# Reshaping an antibody interface on a DUF1636 protein

The starting design is an antibody Fv set against two helices and the neighboring loops of a DUF1636 domain-containing protein from Rhodobacterales. All structures and binding effects described here are computed rather than measured.

Target sequence: MSPAVVLHLCSTCDPSGFSGARDGLQAALSSAGIDAAVVAQPCMNACAAPVSLALQGAGRATYFFGGIDPEADLADIVATVKCYLASPEGWIEDATACGRLRHCLKGRIPALPRG

Starting design: VH: EVQLQESGPSLVKPSQTLSLTCSVTGDSITRGAWSWIRKFPGNKLEYMGYIRFTGETEYHPSLKSRISITRDTSKNQYYLQLNSVTTEDTATYYCARYTFEYWGQGTSVTVSS VL: DIVLTQSPATLSVTPGDSVSLSCRASQSVDSFLHWYQQKSHESPRLLIKYAKHRVSGIPSRFSGSGSGTDFTLSINSVETEDFGMYFCQQLLSKPLTFGGGTKLEIK

The predicted pose of the binder on its target:
């Protein structure tokens, strides 16, 4: 069964720190009861603004972030995922609860239209 | 293995500035976030603030007017400055990576005439 | 500021006893709660992260549970090296805060 959201964490921005960051983020999401998977994603944006993170889910918008510290921003990442999952079609209207991630946004793409 | 070690004076006079150094080995301070924490007599812990890999800082609101956290990435060190100290700043000071899995040994600082 | 209230303040036990230490938050911290052990003259040692995830190298007799406002650290069959201070810490809301601690001591 596909998770409600996939977090694409850049695996090439900081290769030596990736496993620790991925494991910590997955642990925090699991503890929060969130149906999410954190997956490796090489080369999302040539690491011009490391670390890159993207959110994607079926029927939901796609979000791209840069300048993420996946350890220090971990609570804000989880809060952002909650907002995303609670928002119609993943489109977050009020990003106040997202904390620092609202300042890390690089772009977003609306969910594909339903036929 | 990540290791952190605090250094600095053990005695500071009231109204002076407390200055501590955290030397980091086994990881680069150009990644993650790096914290200062203190423990008062009586076993009360206080999170003081951090410096991010970007150089951006965030401080405990009660300390914001007198705290400064800085770094020197070429030495892989980061620093605490606490201005205008009083005897109430007497504590053991720890540096720690923000994930809190790695802490220094702690350095005891007494503020006294 | 989120206040973390730990109870009891002191817990006197015999090695081999099983114990539970409580941490209660003044408002929900979801699962953003860590547990630490600190022995005399040592730095804090992270035991449990995010309420229930035991850190690598921590003995299996330590476990964490709870979410929201009520959290428990359990030690199954206390060993002599377990005596010392235990702190909880919340990491959801700035400023980050610690509980006042529970002293685990030999009876």
């Amino acid at each position: 069964m596909s998770p409600a959201v996939v977090l694409h964490l850049c695996s090439t921005c900081d290769p030596s720190g990736f496993s620790g960051a991925r494991d910590g983020l997955q642990a925090a999401l699991s503890s929060a009861g969130i149906d999410a998977a954190v997956v490796a994603q090489p080369c999302m944006n040539a690491c011009a603004a490391p670390v890159s993170l993207a959110l994607q889910g079926a029927g939901r918008a796609t979000y791209f972030f840069g300048g993420i510290d996946p350890e220090a921003d971990l609570a804000d990442i989880v809060a952002t995922v909650k907002c995303y999952l609670a928002s119609p079609e993943g489109w977050i209207e009020d990003a106040t609860a997202c904390g620092r991630l609202r300042h890390c946004l690089k772009g977003r793409i609306p969910a594909l239209p339903r036929g | 293995e990540v290791q952190l070690q605090e250094s600095g004076p053990s005695l500071v006079k009231p109204s002076q500035t407390l200055s501590l150094t955290c030397s980091v080995t086994g990881d680069s301070i150009t990644r993650g976030a790096w914290s200062w924490i203190r423990k008062f007599p009586g076993n009360k812990l206080e999170y003081m603030g951090y410096i991010r890999f970007t150089g951006e800082t965030e401080y405990h609101p009660s300390l914001k007017s007198r705290i400064s956290i800085t770094r020197d990435t070429s030495k892989n060190q980061y620093y605490l400055q606490l201005n205008s100290v009083t005897t109430e700043d007497t504590a053991t000071y720890y540096c720690a990576r923000y994930t809190f899995e790695y802490w220094g040994q702690g350095t005891s600082v007494t503020v006294s005439s | 500021d989120i206040v973390l209230t730990q109870s009891p303040a002191t817990l006197s036990v015999t090695p081999g006893d099983s114990v539970s230490l409580s941490c209660r938050a003044s408002q929900s911290v979801d699962s953003f709660l860590h547990w630490y052990q600190q022995k005399s003259h040592e730095s804090p040692r992270l035991l449990i992260k995010y309420a229930k995830h035991r850190v690598s190298g921590i003995p299996s007799r330590f476990s964490g549970s709870g979410s929201g406002t009520d959290f428990t650290l359990s030690i199954n069959s206390v060993e002599t090296e377990d005596f010392g201070m235990y702190f909880c810490q919340q990491l959801l809301s700035k400023p980050l805060t610690f509980g006042g601690g529970t002293k685990l001591e030999i009876k």

Antibody residues are labeled HC for the heavy chain and LC for the light chain, and are numbered sequentially along each.

The heavy chain relies largely on charge: HC Arg31, Arg52, Glu56 and Arg97 form salt bridges with target Asp14, Asp73, Arg100 and Glu71, respectively. On the helices, LC Phe32 covers target Leu74, Ala75 and Val78, while LC Tyr50 and His53 lie along the stretch from target Ala27 to Ser31. Each round edits the best design so far, called the template, and is compared with it.

## Target Glu71 and the helical face

Round 1 puts serine in place of HC Thr99, and predicted affinity increases. Threonine rests against target Glu71, whereas serine, a methyl group smaller, only grazes it. Elsewhere, HC Phe53 gains contact with target Pro50, and LC Tyr50 with target Gly24. Less bulk may let the surrounding loops settle closer. Serine joins the template.

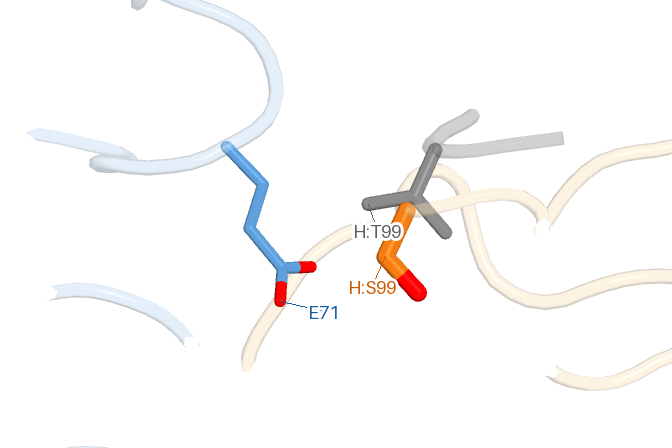
Serine (orange) in place of HC Thr99 (gray), with target Glu71 (blue). In every panel, a dashed line is a polar contact in that particular model; the description keeps to bonds found in a majority of the models.

Round 2 combines tyrosine in place of HC Arg31, lysine in place of HC Arg97 and threonine in place of LC Tyr50, and scores below the template. The new tyrosine hydrogen-bonds to the backbone of target Cys13, but the arginines' salt bridges to target Asp14 and Glu71 are gone. Threonine keeps the backbone hydrogen bond to target Ser31 while losing the ring's reach to Gly24, Ala27 and Leu74. Any of these losses could contribute.

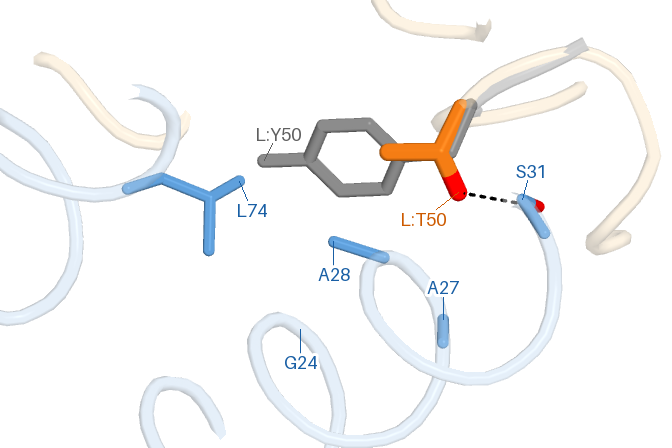
Threonine in place of LC Tyr50, with target Gly24, Ala27, Ala28, Ser31 and Leu74.

In round 3, lysine in place of HC Ser99 is predicted to be harmful. A positive charge near target Glu71 looks attractive, yet lysine lies against that residue without forming a salt bridge, and LC Tyr50 loses target Gly24. Together with round 1, this suggests that the position suits a small side chain.

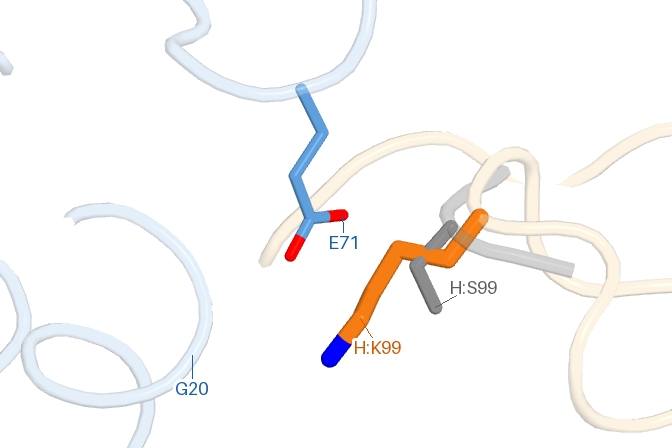
Lysine in place of HC Ser99, with target Gly20 and Glu71.

Round 4 brings lysine in place of HC Arg52, asparagine in place of HC Glu56, threonine in place of LC Ser31 and phenylalanine in place of LC Tyr50. The calculation strongly disfavors the set. In the template, the arginine pairs with target Asp69 and Asp73, and the glutamate with target Arg100; these salt bridges all disappear. Threonine drops the hydrogen bond to the target Ser31 backbone, while phenylalanine preserves most of tyrosine's contacts. Lost charge pairing is a plausible cause, though no edit is isolated.

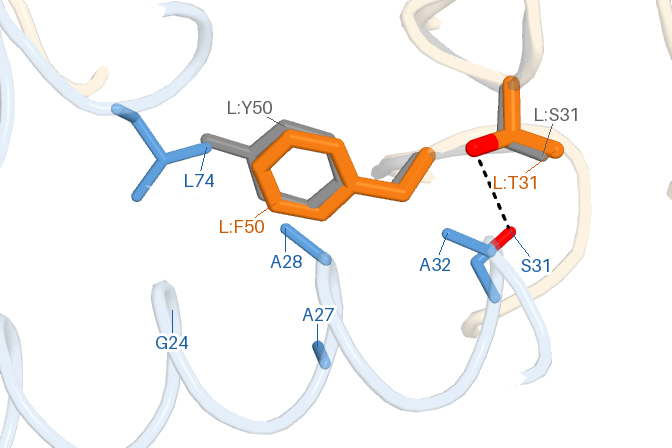
Phenylalanine in place of LC Tyr50 and threonine in place of LC Ser31, with target Ala27, Ala28, Ser31, Ala32 and Leu74.

Leucine in place of HC Arg97, in round 5, is predicted to destabilize the complex. Shorter and uncharged, leucine merely brushes target Glu71, where arginine forms a salt bridge. A new hydrogen bond from HC Arg31 to target Ser16 does not compensate. Because the edit comes alone, it points more directly to the value of that salt bridge.

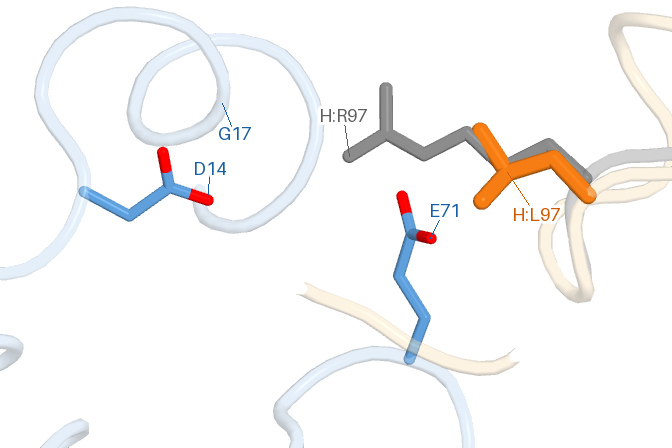
Leucine in place of HC Arg97, with target Asp14, Gly17 and Glu71.

Round 6 tries lysine in place of HC Arg52, leucine in place of HC Phe53, glutamate in place of LC Asp30 and threonine in place of LC Tyr50. Predicted affinity decreases sharply. The original residues supply salt bridges to target Asp69, Asp73 and Lys82, plus aromatic packing on both loop and helix. The variant cannot be placed reliably on the target, so its contacts offer no explanation. Preserving every charge is evidently not enough.

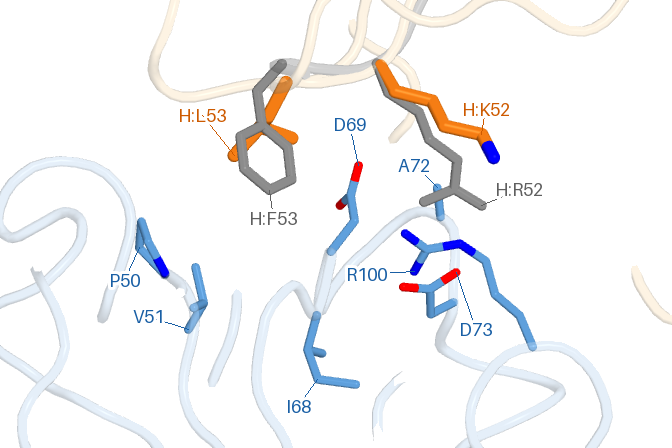
Leucine in place of HC Phe53 and lysine in place of HC Arg52, laid onto the template's pose, with target Pro50, Ile68, Asp69, Asp73 and Arg100.

## Around target Ser31 and Ala75

In round 7, alanine in place of LC Ser31 is predicted to be harmless, with no clear gain, so serine stays. Alanine still touches target Ser31 but lacks the hydroxyl that bonds to its backbone, and HC Phe53 slips off target Pro50. The hydrogen bond appears dispensable, perhaps because water can satisfy the same groups.

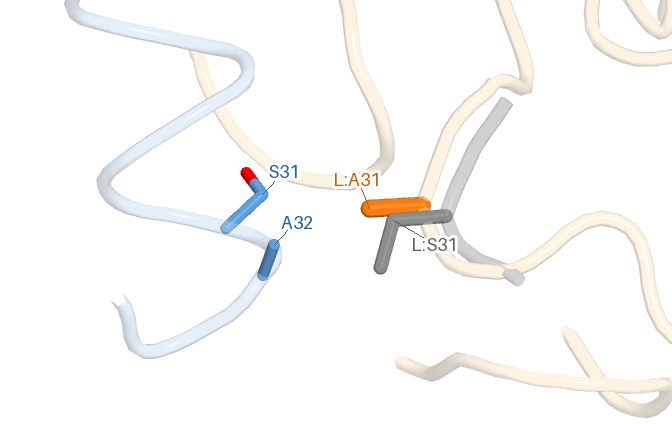
Alanine in place of LC Ser31, with target Ser31 and Ala32.

Round 8, arginine in place of LC Leu92, scores below the template. Both side chains make only glancing contact with target Ala75, and the added charge finds no partner. HC Phe53 also loses target Ile68, but the local contacts do not explain the decline.

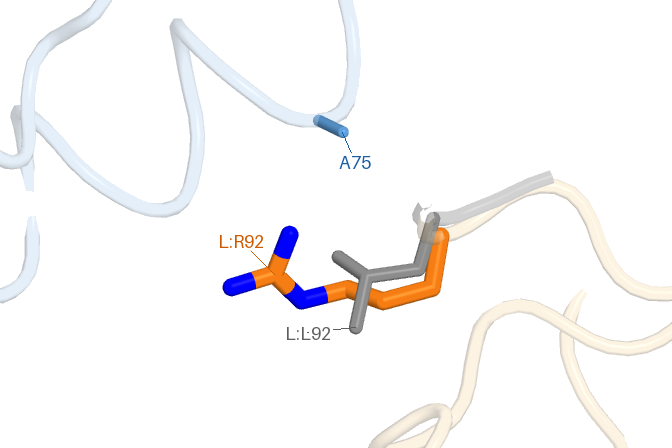
Arginine in place of LC Leu92, with target Ala75.

Round 9 introduces alanine in place of HC Thr30, aspartate in place of HC Glu58 and valine in place of LC Ser31, a set favored by the calculation. Neither HC position holds a lasting target contact before or after. Valine trades serine's hydrogen bond for packing that extends from target Ser31 to Ala32, and LC Lys52 takes over bonding to that backbone. HC Arg31 gains target Pro50 but loses its salt bridge, and LC His53 loses its bond to target Ser31. Valine's nonpolar fit may help, though the credit cannot be divided. All three edits enter the template.

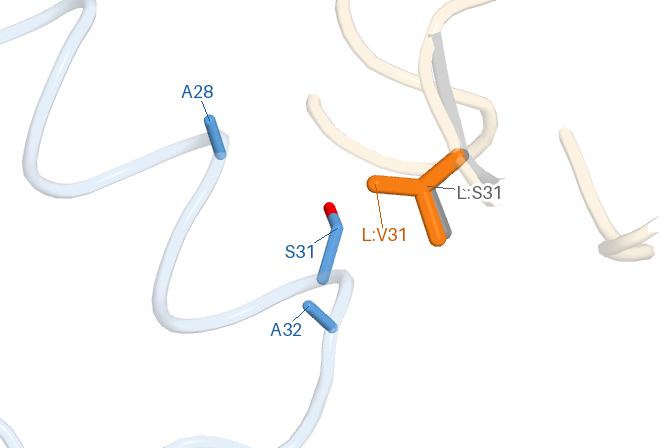
Valine in place of LC Ser31, with target Ala28, Ser31 and Ala32.

Round 10 uses arginine in place of HC Ser99, tyrosine in place of LC Phe32 and tyrosine in place of LC Lys49, and is predicted to be very harmful. No dependable model of this complex emerges, leaving only the old contacts as clues. The edits enlarge a position that seems to prefer small residues, add a hydroxyl to a ring facing nonpolar target Leu74, Ala75 and Val78, and remove a framework salt bridge to target Asp23.

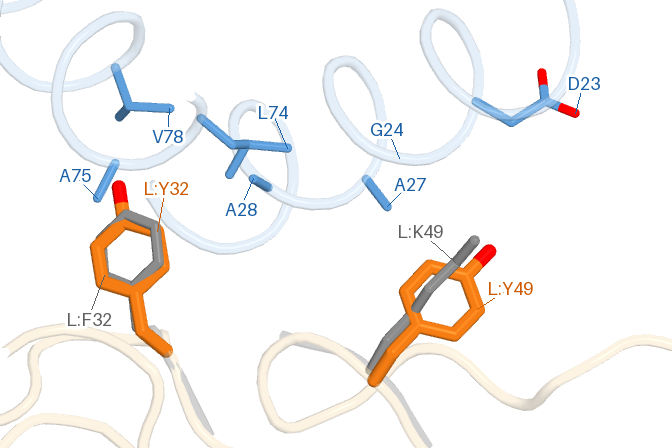
Tyrosines in place of LC Phe32 and Lys49, with target Asp23, Ala27, Leu74, Ala75 and Val78.

## Target Asp23 and the acidic loops

With arginine in place of HC Glu101, round 11 leaves predicted affinity about unchanged. Glutamate sits near the like charge of target Asp23, so a reversal might be expected to help. Here, however, arginine finds no stable target contact. The template keeps glutamate.

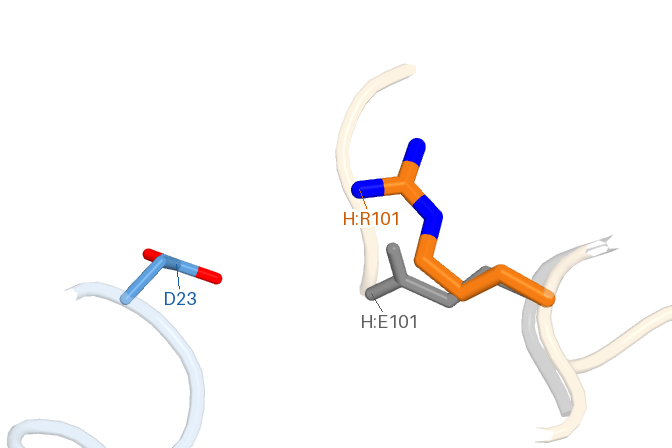
Arginine in place of HC Glu101, with target Asp23.

Round 12 combines leucine in place of HC Asp27, tyrosine in place of HC Phe53, tryptophan in place of HC Tyr98 and histidine in place of LC Lys49. It scores level with the template and is not kept. Leucine removes a like charge near target Asp14 but gives up a hydrogen bond to Ser16. Tyrosine exchanges packing against target Ile68 and Asp69 for a bond to the Pro50 backbone, and tryptophan adds a bond to the target Glu71 backbone. Histidine touches target Ala27 instead of pairing with Asp23. Gains and losses may cancel.

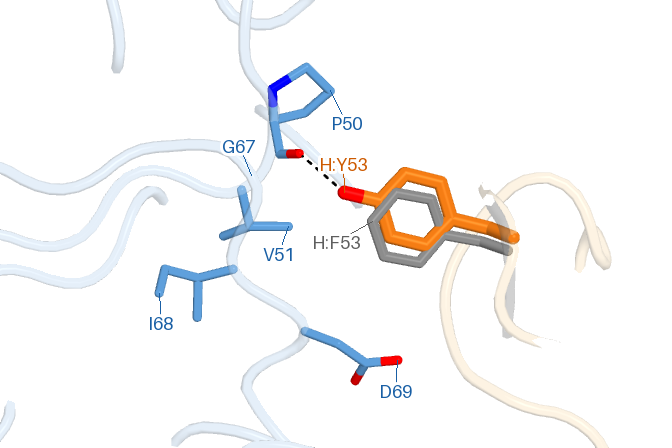
Tyrosine in place of HC Phe53, with target Pro50, Ile68 and Asp69.

Round 13 puts histidine in place of HC Asp27, threonine in place of HC Arg31, asparagine in place of HC Arg52 and tyrosine in place of HC Arg97. The variant scores far below the template. Histidine loses the bond to target Ser16, and threonine reaches target Asp14 but not Pro50. Asparagine and tyrosine offer hydrogen bonds to target Asp69 and Glu71 where there were salt bridges. Neutral donors probably substitute poorly for arginines on so acidic a surface.

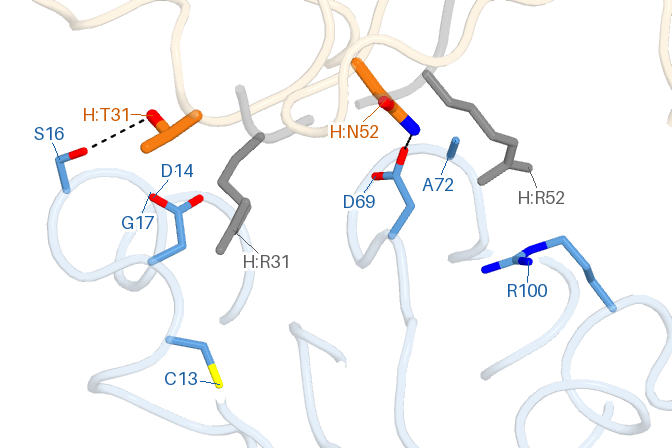
Threonine in place of HC Arg31 and asparagine in place of HC Arg52, with target Asp14, Ser16, Asp69 and Arg100.

Round 14 tries arginine in place of HC Glu101, valine in place of LC Ala51, alanine in place of LC Lys52 and glutamate in place of LC Val55. Together they are predicted to stabilize the complex. This time the arginine forms salt bridges with target Asp23 and Glu71 and bonds to the Gly20 backbone. HC Glu56 regains target Arg100, and LC His53 regains target Ser31.

The LC edits show no direct benefit: valine stays clear of the target, alanine gives up lysine's hydrogen bond, and glutamate brings a like charge near target Asp23. Since arginine alone makes no difference in round 11, they may help indirectly by positioning it. All four are carried forward.

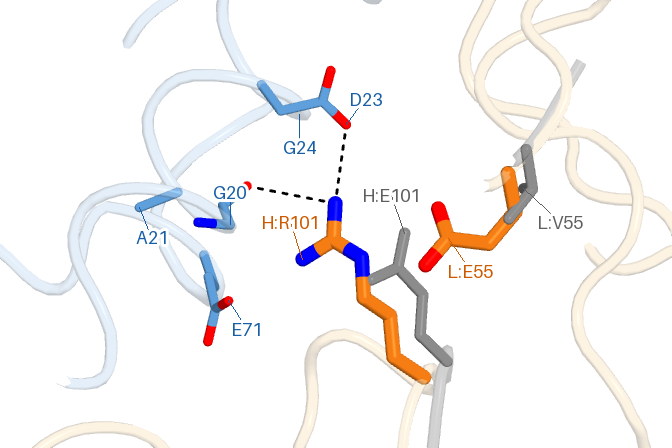
Arginine in place of HC Glu101 and glutamate in place of LC Val55, with target Gly20, Asp23 and Glu71.

## The CDR-H2 and CDR-L2 loops

Round 15 brings glutamine in place of HC Arg52, tyrosine in place of LC Asp30 and isoleucine in place of LC Tyr50, and predicted affinity decreases steeply. Glutamine hardly reaches target Asp73, and HC Glu56 parts from target Arg100. The salt bridge to target Lys82 becomes a hydrogen bond with some packing, while isoleucine misses target Gly24 and Leu74. The cost may be spread over both chains.

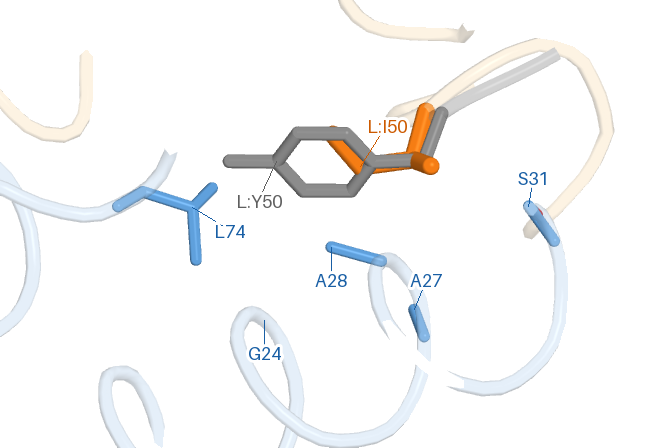
Isoleucine in place of LC Tyr50, with target Gly24, Ala27, Ala28, Ser31 and Leu74.

In round 16, serine in place of HC Arg52, lysine in place of HC Tyr98 and leucine in place of LC Tyr50 are strongly disfavored by the calculation. Serine falls short of the target, and the salt bridges to target Asp73 and Arg100 vanish again. Lysine keeps target Ala72 but loses Glu71. Leucine retains most of the ring's contacts, which hints, without proof, that the HC edits matter more.

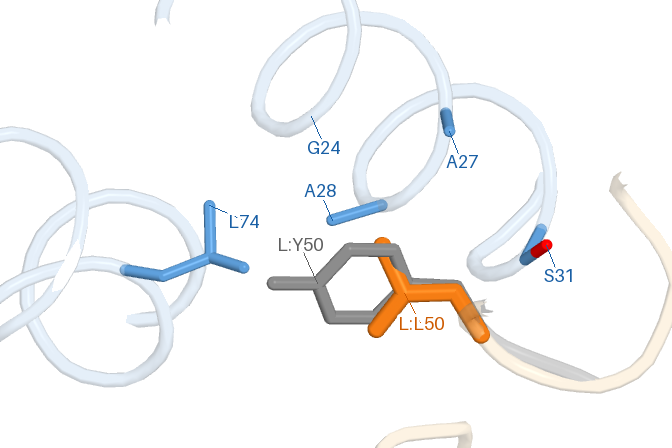
Leucine in place of LC Tyr50, with target Gly24, Ala27, Ala28, Ser31 and Leu74.

Leucine in place of LC His53, in round 17, is predicted to destabilize the complex severely. Leucine still rests on target Ala27 but cannot reproduce histidine's hydrogen bonds to that residue's backbone and to target Ser31. Heavy-chain contacts with target Pro50 and Ile68 also go, as does the bond to Gly20. The polar ring may therefore help align the whole Fv.

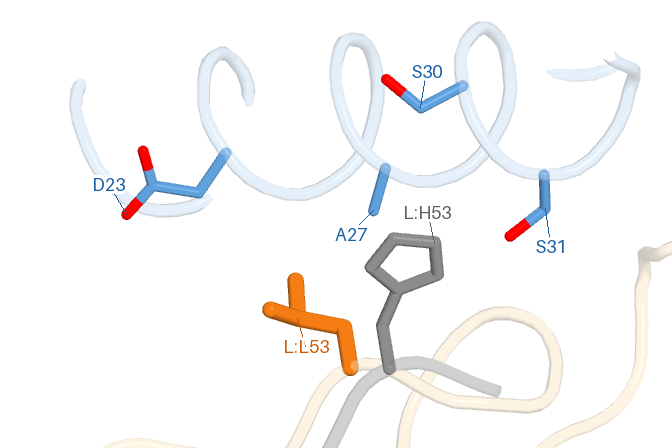
Leucine in place of LC His53, with target Asp23, Ala27, Ser30 and Ser31.

## What the target surface favors

The best design is the template from round 14, which scores far above the start and has a confidently modelled interface. It carries HC Ala30, Asp58, Ser99 and Arg101, with LC Val31, Val51, Ala52 and Glu55.

Final design: VH: EVQLQESGPSLVKPSQTLSLTCSVTGDSIARGAWSWIRKFPGNKLEYMGYIRFTGETDYHPSLKSRISITRDTSKNQYYLQLNSVTTEDTATYYCARYSFRYWGQGTSVTVSS VL: DIVLTQSPATLSVTPGDSVSLSCRASQSVDVFLHWYQQKSHESPRLLIKYVAHRESGIPSRFSGSGSGTDFTLSINSVETEDFGMYFCQQLLSKPLTFGGGTKLEIK

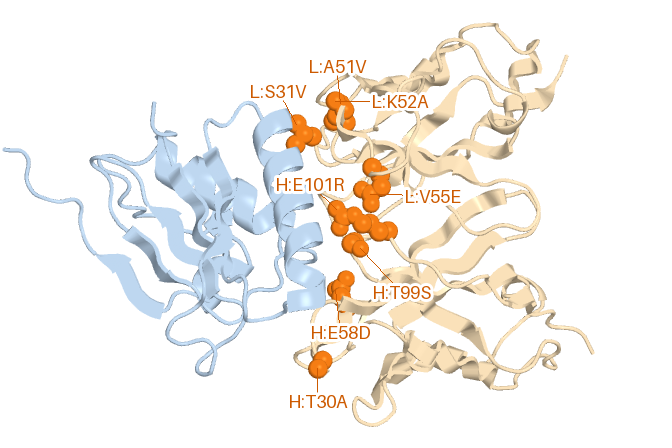
The whole final complex, with the target pale blue, the antibody pale orange and side chains that differ from the start as orange spheres.

The predictions favor arginines facing the target's acidic residues. HC Arg97, opposite target Glu71, has support from a single edit. HC Arg52, opposite target Asp73, is never changed alone, but every variant lacking it scores far lower, even with lysine. HC Arg101 reaches target Asp23 and Glu71, although it is favored only alongside the accompanying LC edits. Nearby, HC position 99 does best with a small serine.

On the helices, the predictions favor the hydrogen-bonding ring of LC His53. They are also consistent with keeping broad aromatic packing from LC Tyr50 and Phe32, and the acids HC Glu56 and LC Asp30 opposite target Arg100 and Lys82, though this evidence comes from combined edits. LC position 31 accepts a small nonpolar residue.

The calculation disfavors long basic side chains at HC position 99, arginine at LC position 92, and leucine in place of HC Arg97 or LC His53, where nonpolar bulk cannot supply the modelled salt bridge or hydrogen bonds.